Engineer: The target is a phage associated protein from Neisseria, possibly just one domain of it: MKMIARVTGMKRSKGITEKGQSYDSTKLFIEIQFPESQDMCGFATQEFTYGTYENYEKLLASGVKMPFKAEIDFDFVTTGKVVKQIVTNVVPVFEKPKNS

The starting nanobody, numbered sequentially along its chain, is: QVQLQESGGGLVQAGGSLRLSCTASGRTFSIYIVGWFRQAPGKDREFVAAINAFLGLTDNAGSVKGRFTISRDNAKNTVYLQMNSLKPEDTAVYYCAAVGISLSPDGYEFDYWGQGTQVTVSS

Analyst: Every structure and binding verdict here is computed, not measured.

Engineer: Determine whether predicted binding rises after Y108D+E109Q in CDR3.

Analyst: No, it stays about flat, so the baseline stands. Tyr108 forms a backbone hydrogen bond with the target's Val83 and rests against Gln85, while Glu109 only grazes Lys81 and Val82. The mutant cannot be placed reliably, so contacts don't explain why losing the ring costs so little.

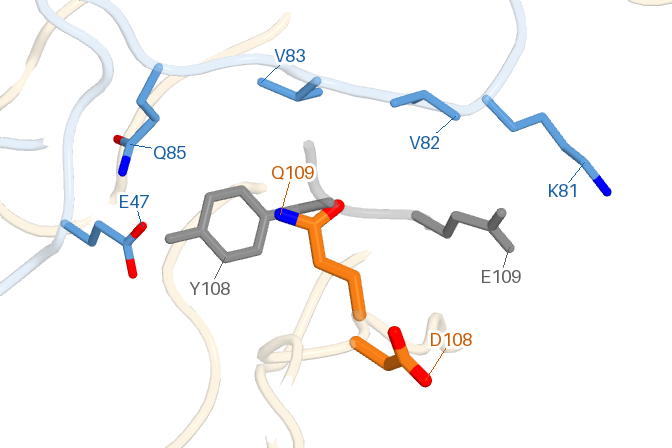
Y108D+E109Q laid onto the baseline pose near the target's Lys81, Val83 and Gln85, with old side chains gray, new ones orange and target residues blue. Here and below, any dashes link polar atoms that lie close in one sampled model; a bond that most other predictions lack is treated as absent in the text.

Engineer: True or false: F54W in CDR2 weakens predicted binding.

Analyst: False, it strengthens it, and this mutant becomes the baseline. Phe54 lies against the target's Ile32, Phe34, Pro35 and Gln46. Tryptophan keeps the first three and trades Gln46 for Ala44, so its larger ring probably covers this mostly nonpolar patch better. The binder's Ile33 also picks up the target's Phe76, though contacts with Phe74 and Lys27 drop out.

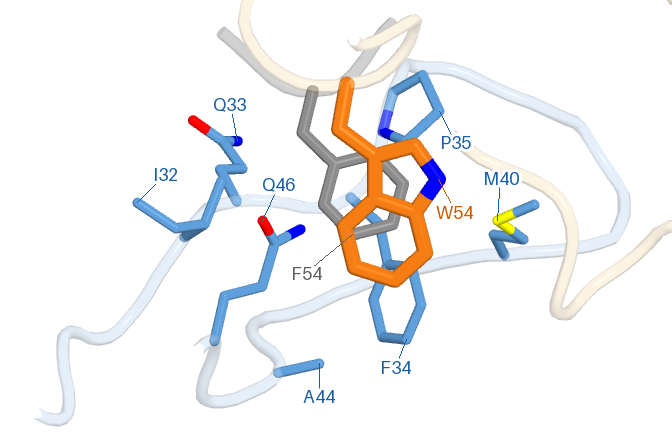
F54W beside the target's Ile32, Phe34, Pro35, Ala44 and Gln46.

Engineer: Does I33A+D106L reduce the modelled affinity?

Analyst: Yes, sharply, and no dependable pose emerges. Ile33 in CDR1 touches the target's Phe76, Val83 and Gln85, and alanine would probably leave a gap there. Asp106 in CDR3 only brushes Val83 and Lys84, but it loses its charge, so either edit could be responsible.

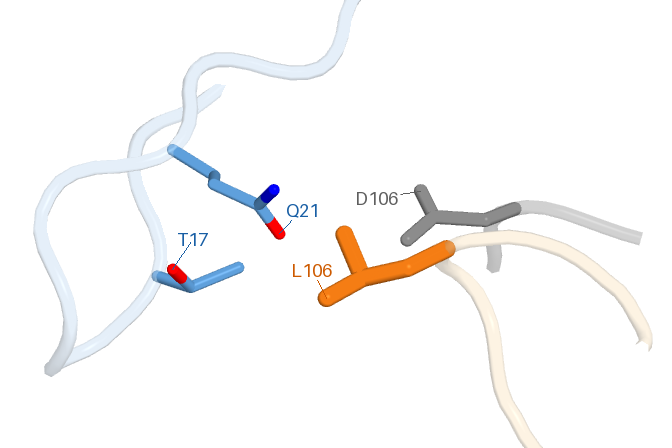
D106L laid onto the baseline pose, with the target's Thr17 and Gln21.

Engineer: Claim: L57V+F110S is predicted to bind better than the baseline. Agree or disagree?

Analyst: Disagree; it is expected to bind worse, and its placement is uncertain. Leu57 in CDR2 meets the target's Met1, Phe74, Asp75 and Phe76. Phe110 in CDR3 leans on Lys81 and Val83 and shares a backbone hydrogen bond with Lys81. Serine could keep that bond but cannot replace the ring, which may be the larger loss.

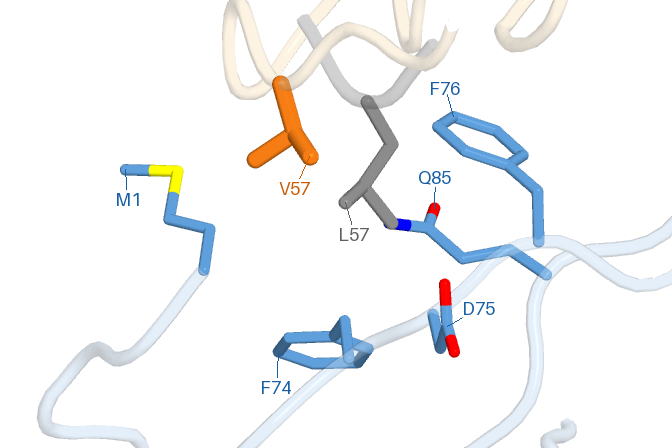
L57V beside the target's Met1, Phe74, Asp75 and Phe76.

Engineer: Does S104D in CDR3 reduce predicted binding?

Analyst: Yes, it does, and the Trp54 design remains the baseline. Ser104 has no lasting contact with the target, and the mutant's pose is unresolved, so contacts offer no explanation. An added negative charge near the target's Glu47 might be unfavorable in this version of the loop.

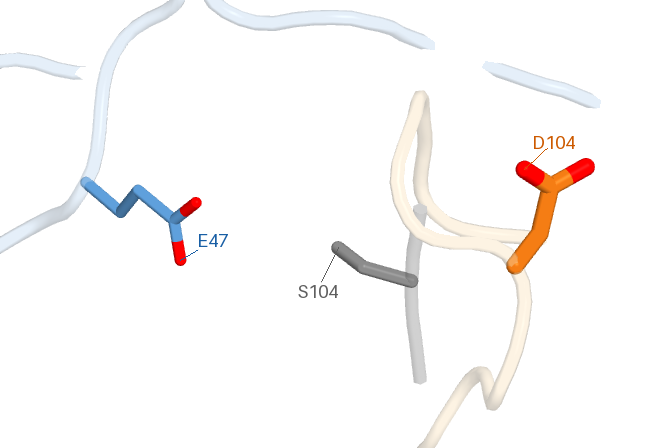
S104D with the target's Glu47.

Engineer: Determine whether modelled binding rises after P105S+G107T, both in CDR3.

Analyst: Yes, it rises, and both edits carry forward. Pro105 only skims the target's Lys27, whereas Ser105 makes a backbone hydrogen bond to Glu47. Thr107, like the glycine, stays at the fringe of Val82 and Val83. The binder's Asp106 now reaches Lys27, and Trp54 bonds to the backbone of Gln33. Moving a proline out and replacing a glycine may let the loop settle differently.

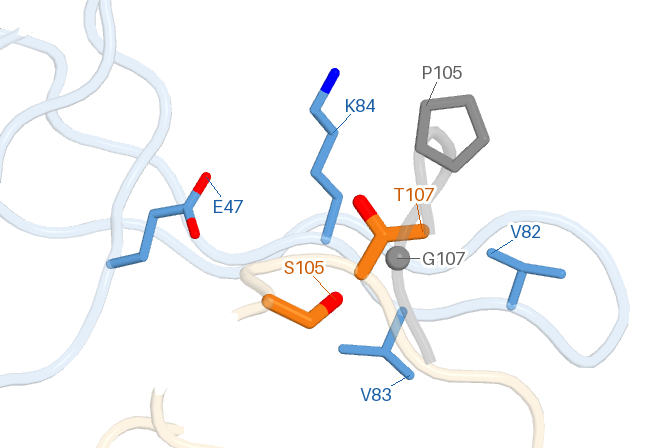
P105S+G107T near the target's Glu47, Val82, Val83 and Lys84, with the old binder laid onto the new pose.

Engineer: True or false: A50Y+I51V+L55R+G56E, all in CDR2, makes a weaker predicted binder.

Analyst: True, much weaker, with no trustworthy pose. Leu55 sits among the target's Met1, Met3, Ile32 and Phe48, an oily cluster that should suit arginine poorly. Ala50 and Ile51 lightly touch Phe76, and Gly56 lightly touches Met1. Tyrosine could crowd the interface and glutamate could strain the loop, but the four effects cannot be separated.

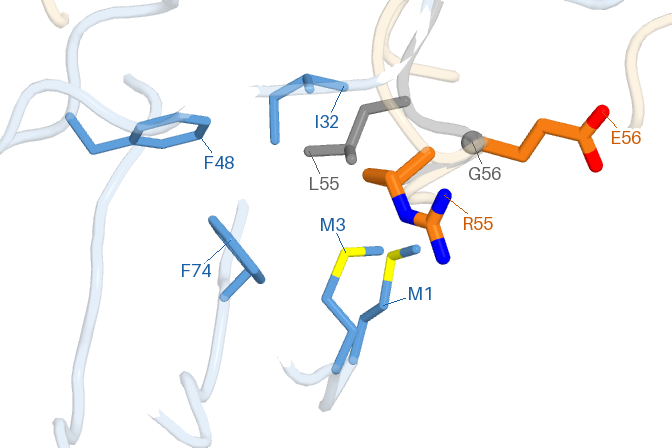
L55R+G56E laid onto the baseline pose near the target's Met1, Met3, Ile32 and Phe48.

Engineer: Does T28F+F110D reduce the expected affinity?

Analyst: Yes, greatly. Thr28 in CDR1 grazes the target's Met40, and phenylalanine finds no regular partner there. Asp110 loses both the ring's contacts with Lys81 and Val83 and the backbone bond. The binder shifts, and its framework Phe37 leaves Lys81. An acid might seem a match for that lysine, but the site appears to prefer nonpolar bulk.

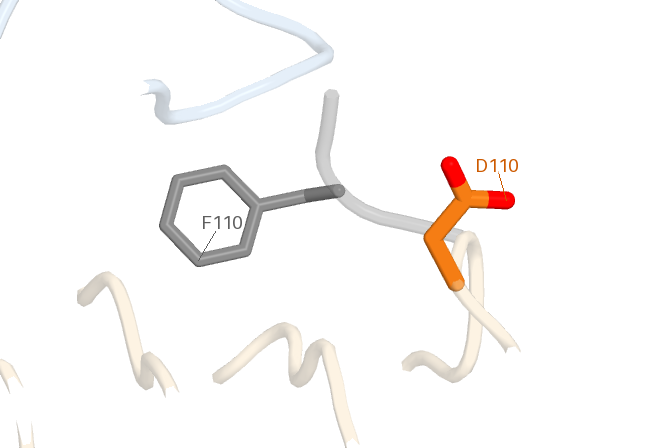
F110D with the old binder laid onto the new pose and no target residue close enough to draw.

Engineer: Claim: Y32L+L57V beats the baseline in predicted binding. Agree or disagree?

Analyst: Agree, and it becomes the baseline. Tyr32 in CDR1 has no consistent partner by now, while Leu32 reaches the target's Gln85. The binder's Phe29 also gains Met40, though Trp54 loses its bond to Gln33. Val57 keeps all of leucine's contacts, which suggests that F110S was the trouble in their earlier pairing.

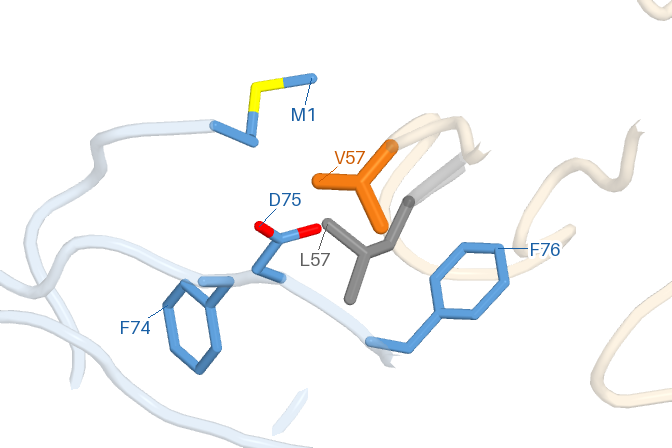
L57V against the target's Met1, Phe74, Asp75 and Phe76.

Engineer: Does A53G+S104D reduce computed binding?

Analyst: Yes, it falls. Position 53 in CDR2 stays at the edge of the target's Pro35, and Asp104 gives up serine's faint touch on Glu47. The binder's Phe29 and Leu32 lose their new contacts. Glycine may loosen CDR2, but S104D has already fared poorly alone, so the cause is unclear.

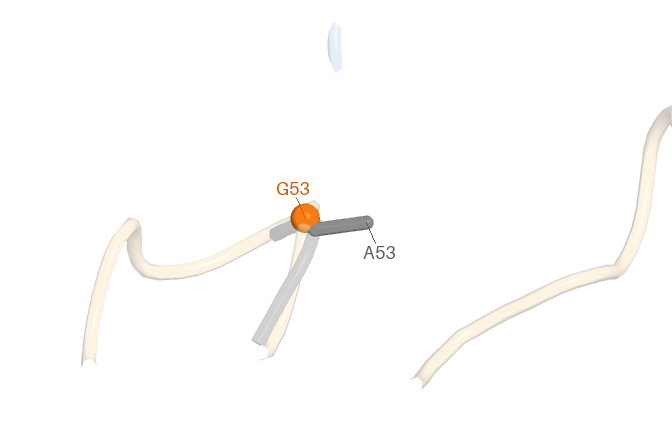
A53G, with no target residue near enough to draw.

Engineer: Determine whether predicted binding rises after L32I+D59A.

Analyst: No, it falls steeply. Asp59 in CDR2 hydrogen-bonds to both the side chain and the backbone of the target's Thr78. Alanine still touches Phe76 but makes neither bond. Ile32 also loses the binder's Leu32 contact with Gln85 and only brushes Gln46. The missing bonds are a plausible cause, though neither edit is seen alone.

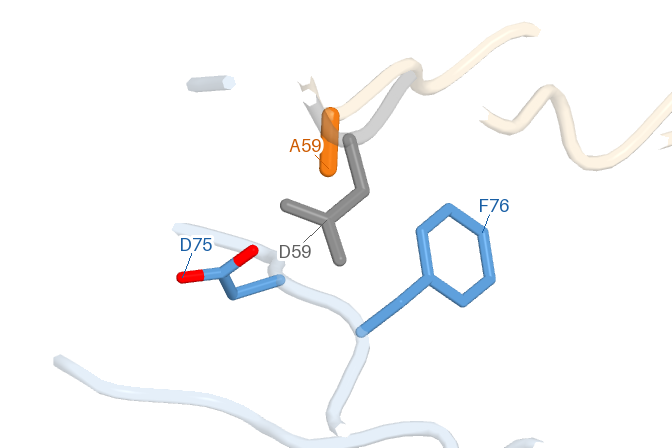
D59A near the target's Asp75 and Phe76, with the old binder laid onto the new pose.

Engineer: True or false: L55F+S105H weakens modelled binding.

Analyst: True, by a wide margin. Phe55 keeps leucine's contacts with the target's Met3, Ile32, Phe48 and Phe74 and adds Met1, while His105 presses closer to Glu47 than serine does. However, the binder's Asp59 loses its bonds to Thr78, and Phe37 loses Lys81. The bulkier side chains may gain local contact by pushing other anchors out of place.

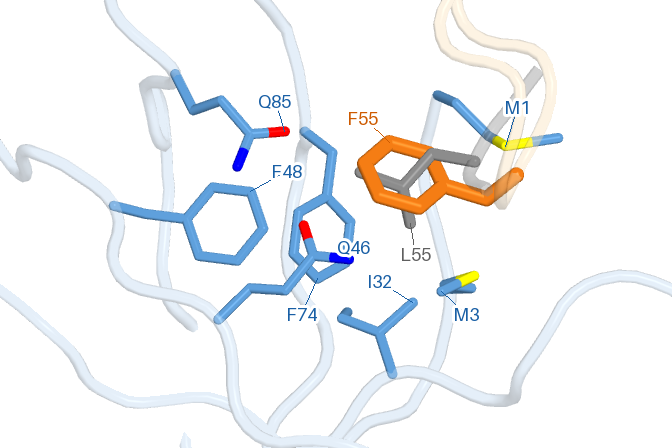
L55F among the target's Met1, Met3, Ile32, Phe48 and Phe74.

Engineer: Does A53R+L55I+I101F+S104D reduce predicted affinity?

Analyst: No, it raises it, and all four edits join the baseline. Arg53 lies against the target's Pro35, which alanine hardly reaches, perhaps using its long aliphatic stem. Ile55 preserves leucine's contacts without extra bulk. In CDR3, Phe101 takes over isoleucine's contact with Gln46, and Asp104 remains marginal to Glu47. No single edit earns the credit, and the aspartate may simply be tolerated in this company.

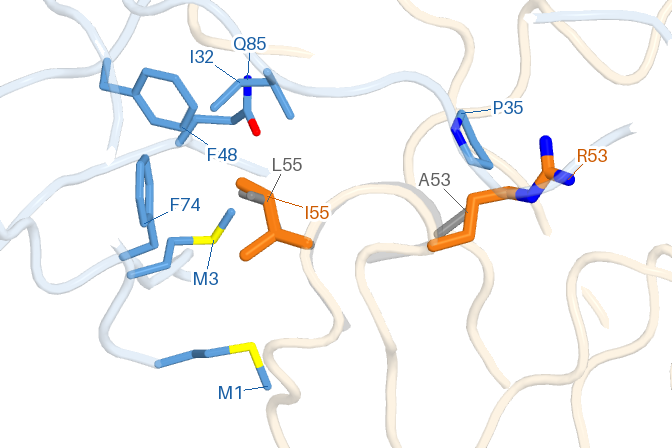
L55I+A53R with the target's Met3, Ile32, Pro35, Phe48 and Phe74.

Engineer: Claim: I33E+G56N is a better predicted binder than the baseline. Agree or disagree?

Analyst: Disagree; it is expected to be far worse, and it has no reliable pose. The binder's Ile33 lies against the target's Phe76 and Val83, where burying a glutamate should be costly. Gly56 only skims Met1, though the loop may need its flexibility. Both mutants that replace Ile33 fare badly, as do both that replace Gly56.

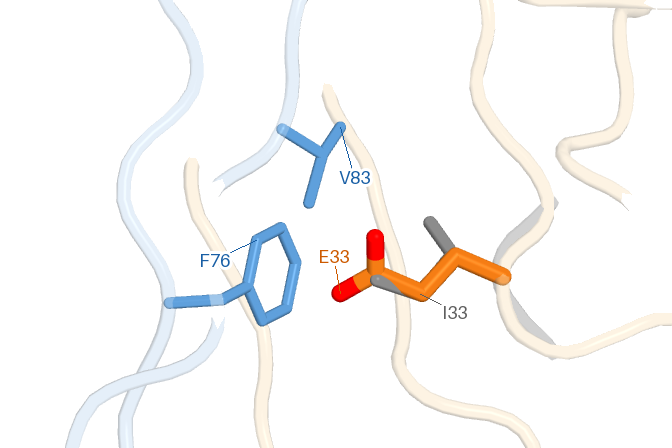
I33E laid onto the baseline pose beside the target's Phe76 and Val83.

Engineer: Does S102R+L103P in CDR3 reduce predicted binding?

Analyst: No, it increases it, and both edits are kept. Neither position touches the target consistently before or after, so contacts don't account for the gain. Proline might stiffen the loop in a useful shape, but that is conjecture.

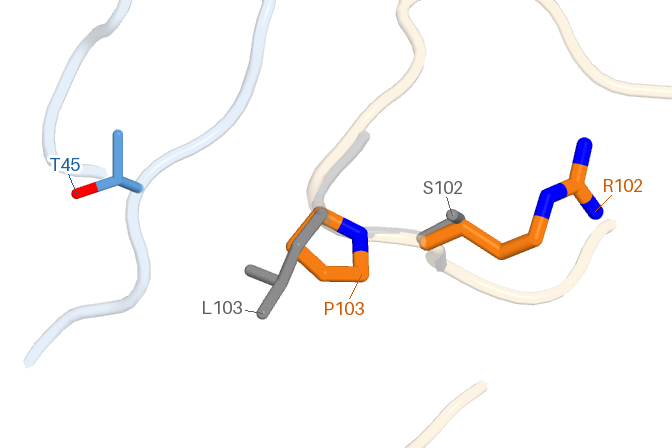
S102R+L103P with the target's Thr45.

Engineer: Determine whether computed binding rises after F29Y+A50R+S105K+T107S.

Analyst: No, it drops heavily. Tyr29 keeps the target's Met40, and Lys105 and Ser107 remain peripheral. Arg50 extends alanine's contact with Phe76 to Val83 and hydrogen-bonds to Thr78. Yet the binder's Leu32 loses Gln85, and its framework Phe37 and Phe47 lose Lys81 and Thr78. Arginine may wedge the surfaces apart, which would also fit the earlier mutant carrying tyrosine here.

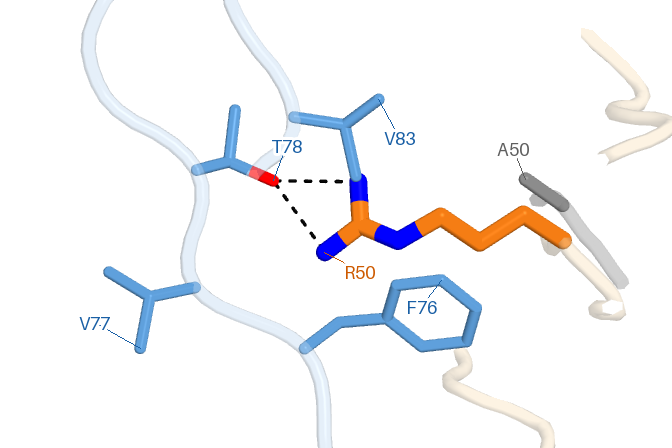
A50R near the target's Phe76, Val77, Thr78 and Val83.

Engineer: Which design comes out best overall?

Analyst: The one combining F54W, P105S+G107T, Y32L+L57V, A53R+L55I+I101F+S104D and S102R+L103P. It is predicted to bind far better than the start, with a confidently modelled interface: QVQLQESGGGLVQAGGSLRLSCTASGRTFSILIVGWFRQAPGKDREFVAAINRWIGVTDNAGSVKGRFTISRDNAKNTVYLQMNSLKPEDTAVYYCAAVGFRPDSDTYEFDYWGQGTQVTVSS

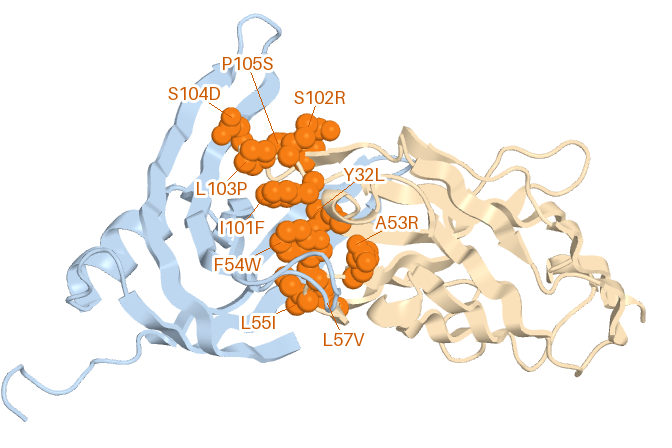
The whole final complex, with the target pale blue, the binder pale orange and side chains that differ from the start as orange spheres.

Engineer: What does this target want from a binder?

Analyst: The predictions favor nonpolar side chains of the right size. Trp54, the only improvement isolated by a single edit, covers the target's Ile32 to Pro35, Ala44 and Gln46. Leucine or isoleucine at 55 fits against Met3, Ile32, Phe48 and Phe74. The binder's Ile33, a small Ala50 and leucine or valine at 57 gather around the target's Phe76, while Phe110 and Phe37 hold Lys81.

Polar anchors complete the modelled interface. The binder's Asp59 bonds to Thr78, Asn52 bonds to Gln85, and the backbones of Tyr108 and Phe110 pair with Val83 and Lys81. Asp106 ends up in a salt bridge with Lys27 and bonds to Thr49 and Gln85, despite the like charge of the target's Glu47 nearby.

Although these lessons come from combined edits, the predictions argue against charge at 33 or 55, bulk at 50, a ring at 55, shrinking 33 or 110, and removing Gly56 or Asp59. They favor new contacts that leave the existing anchors in place.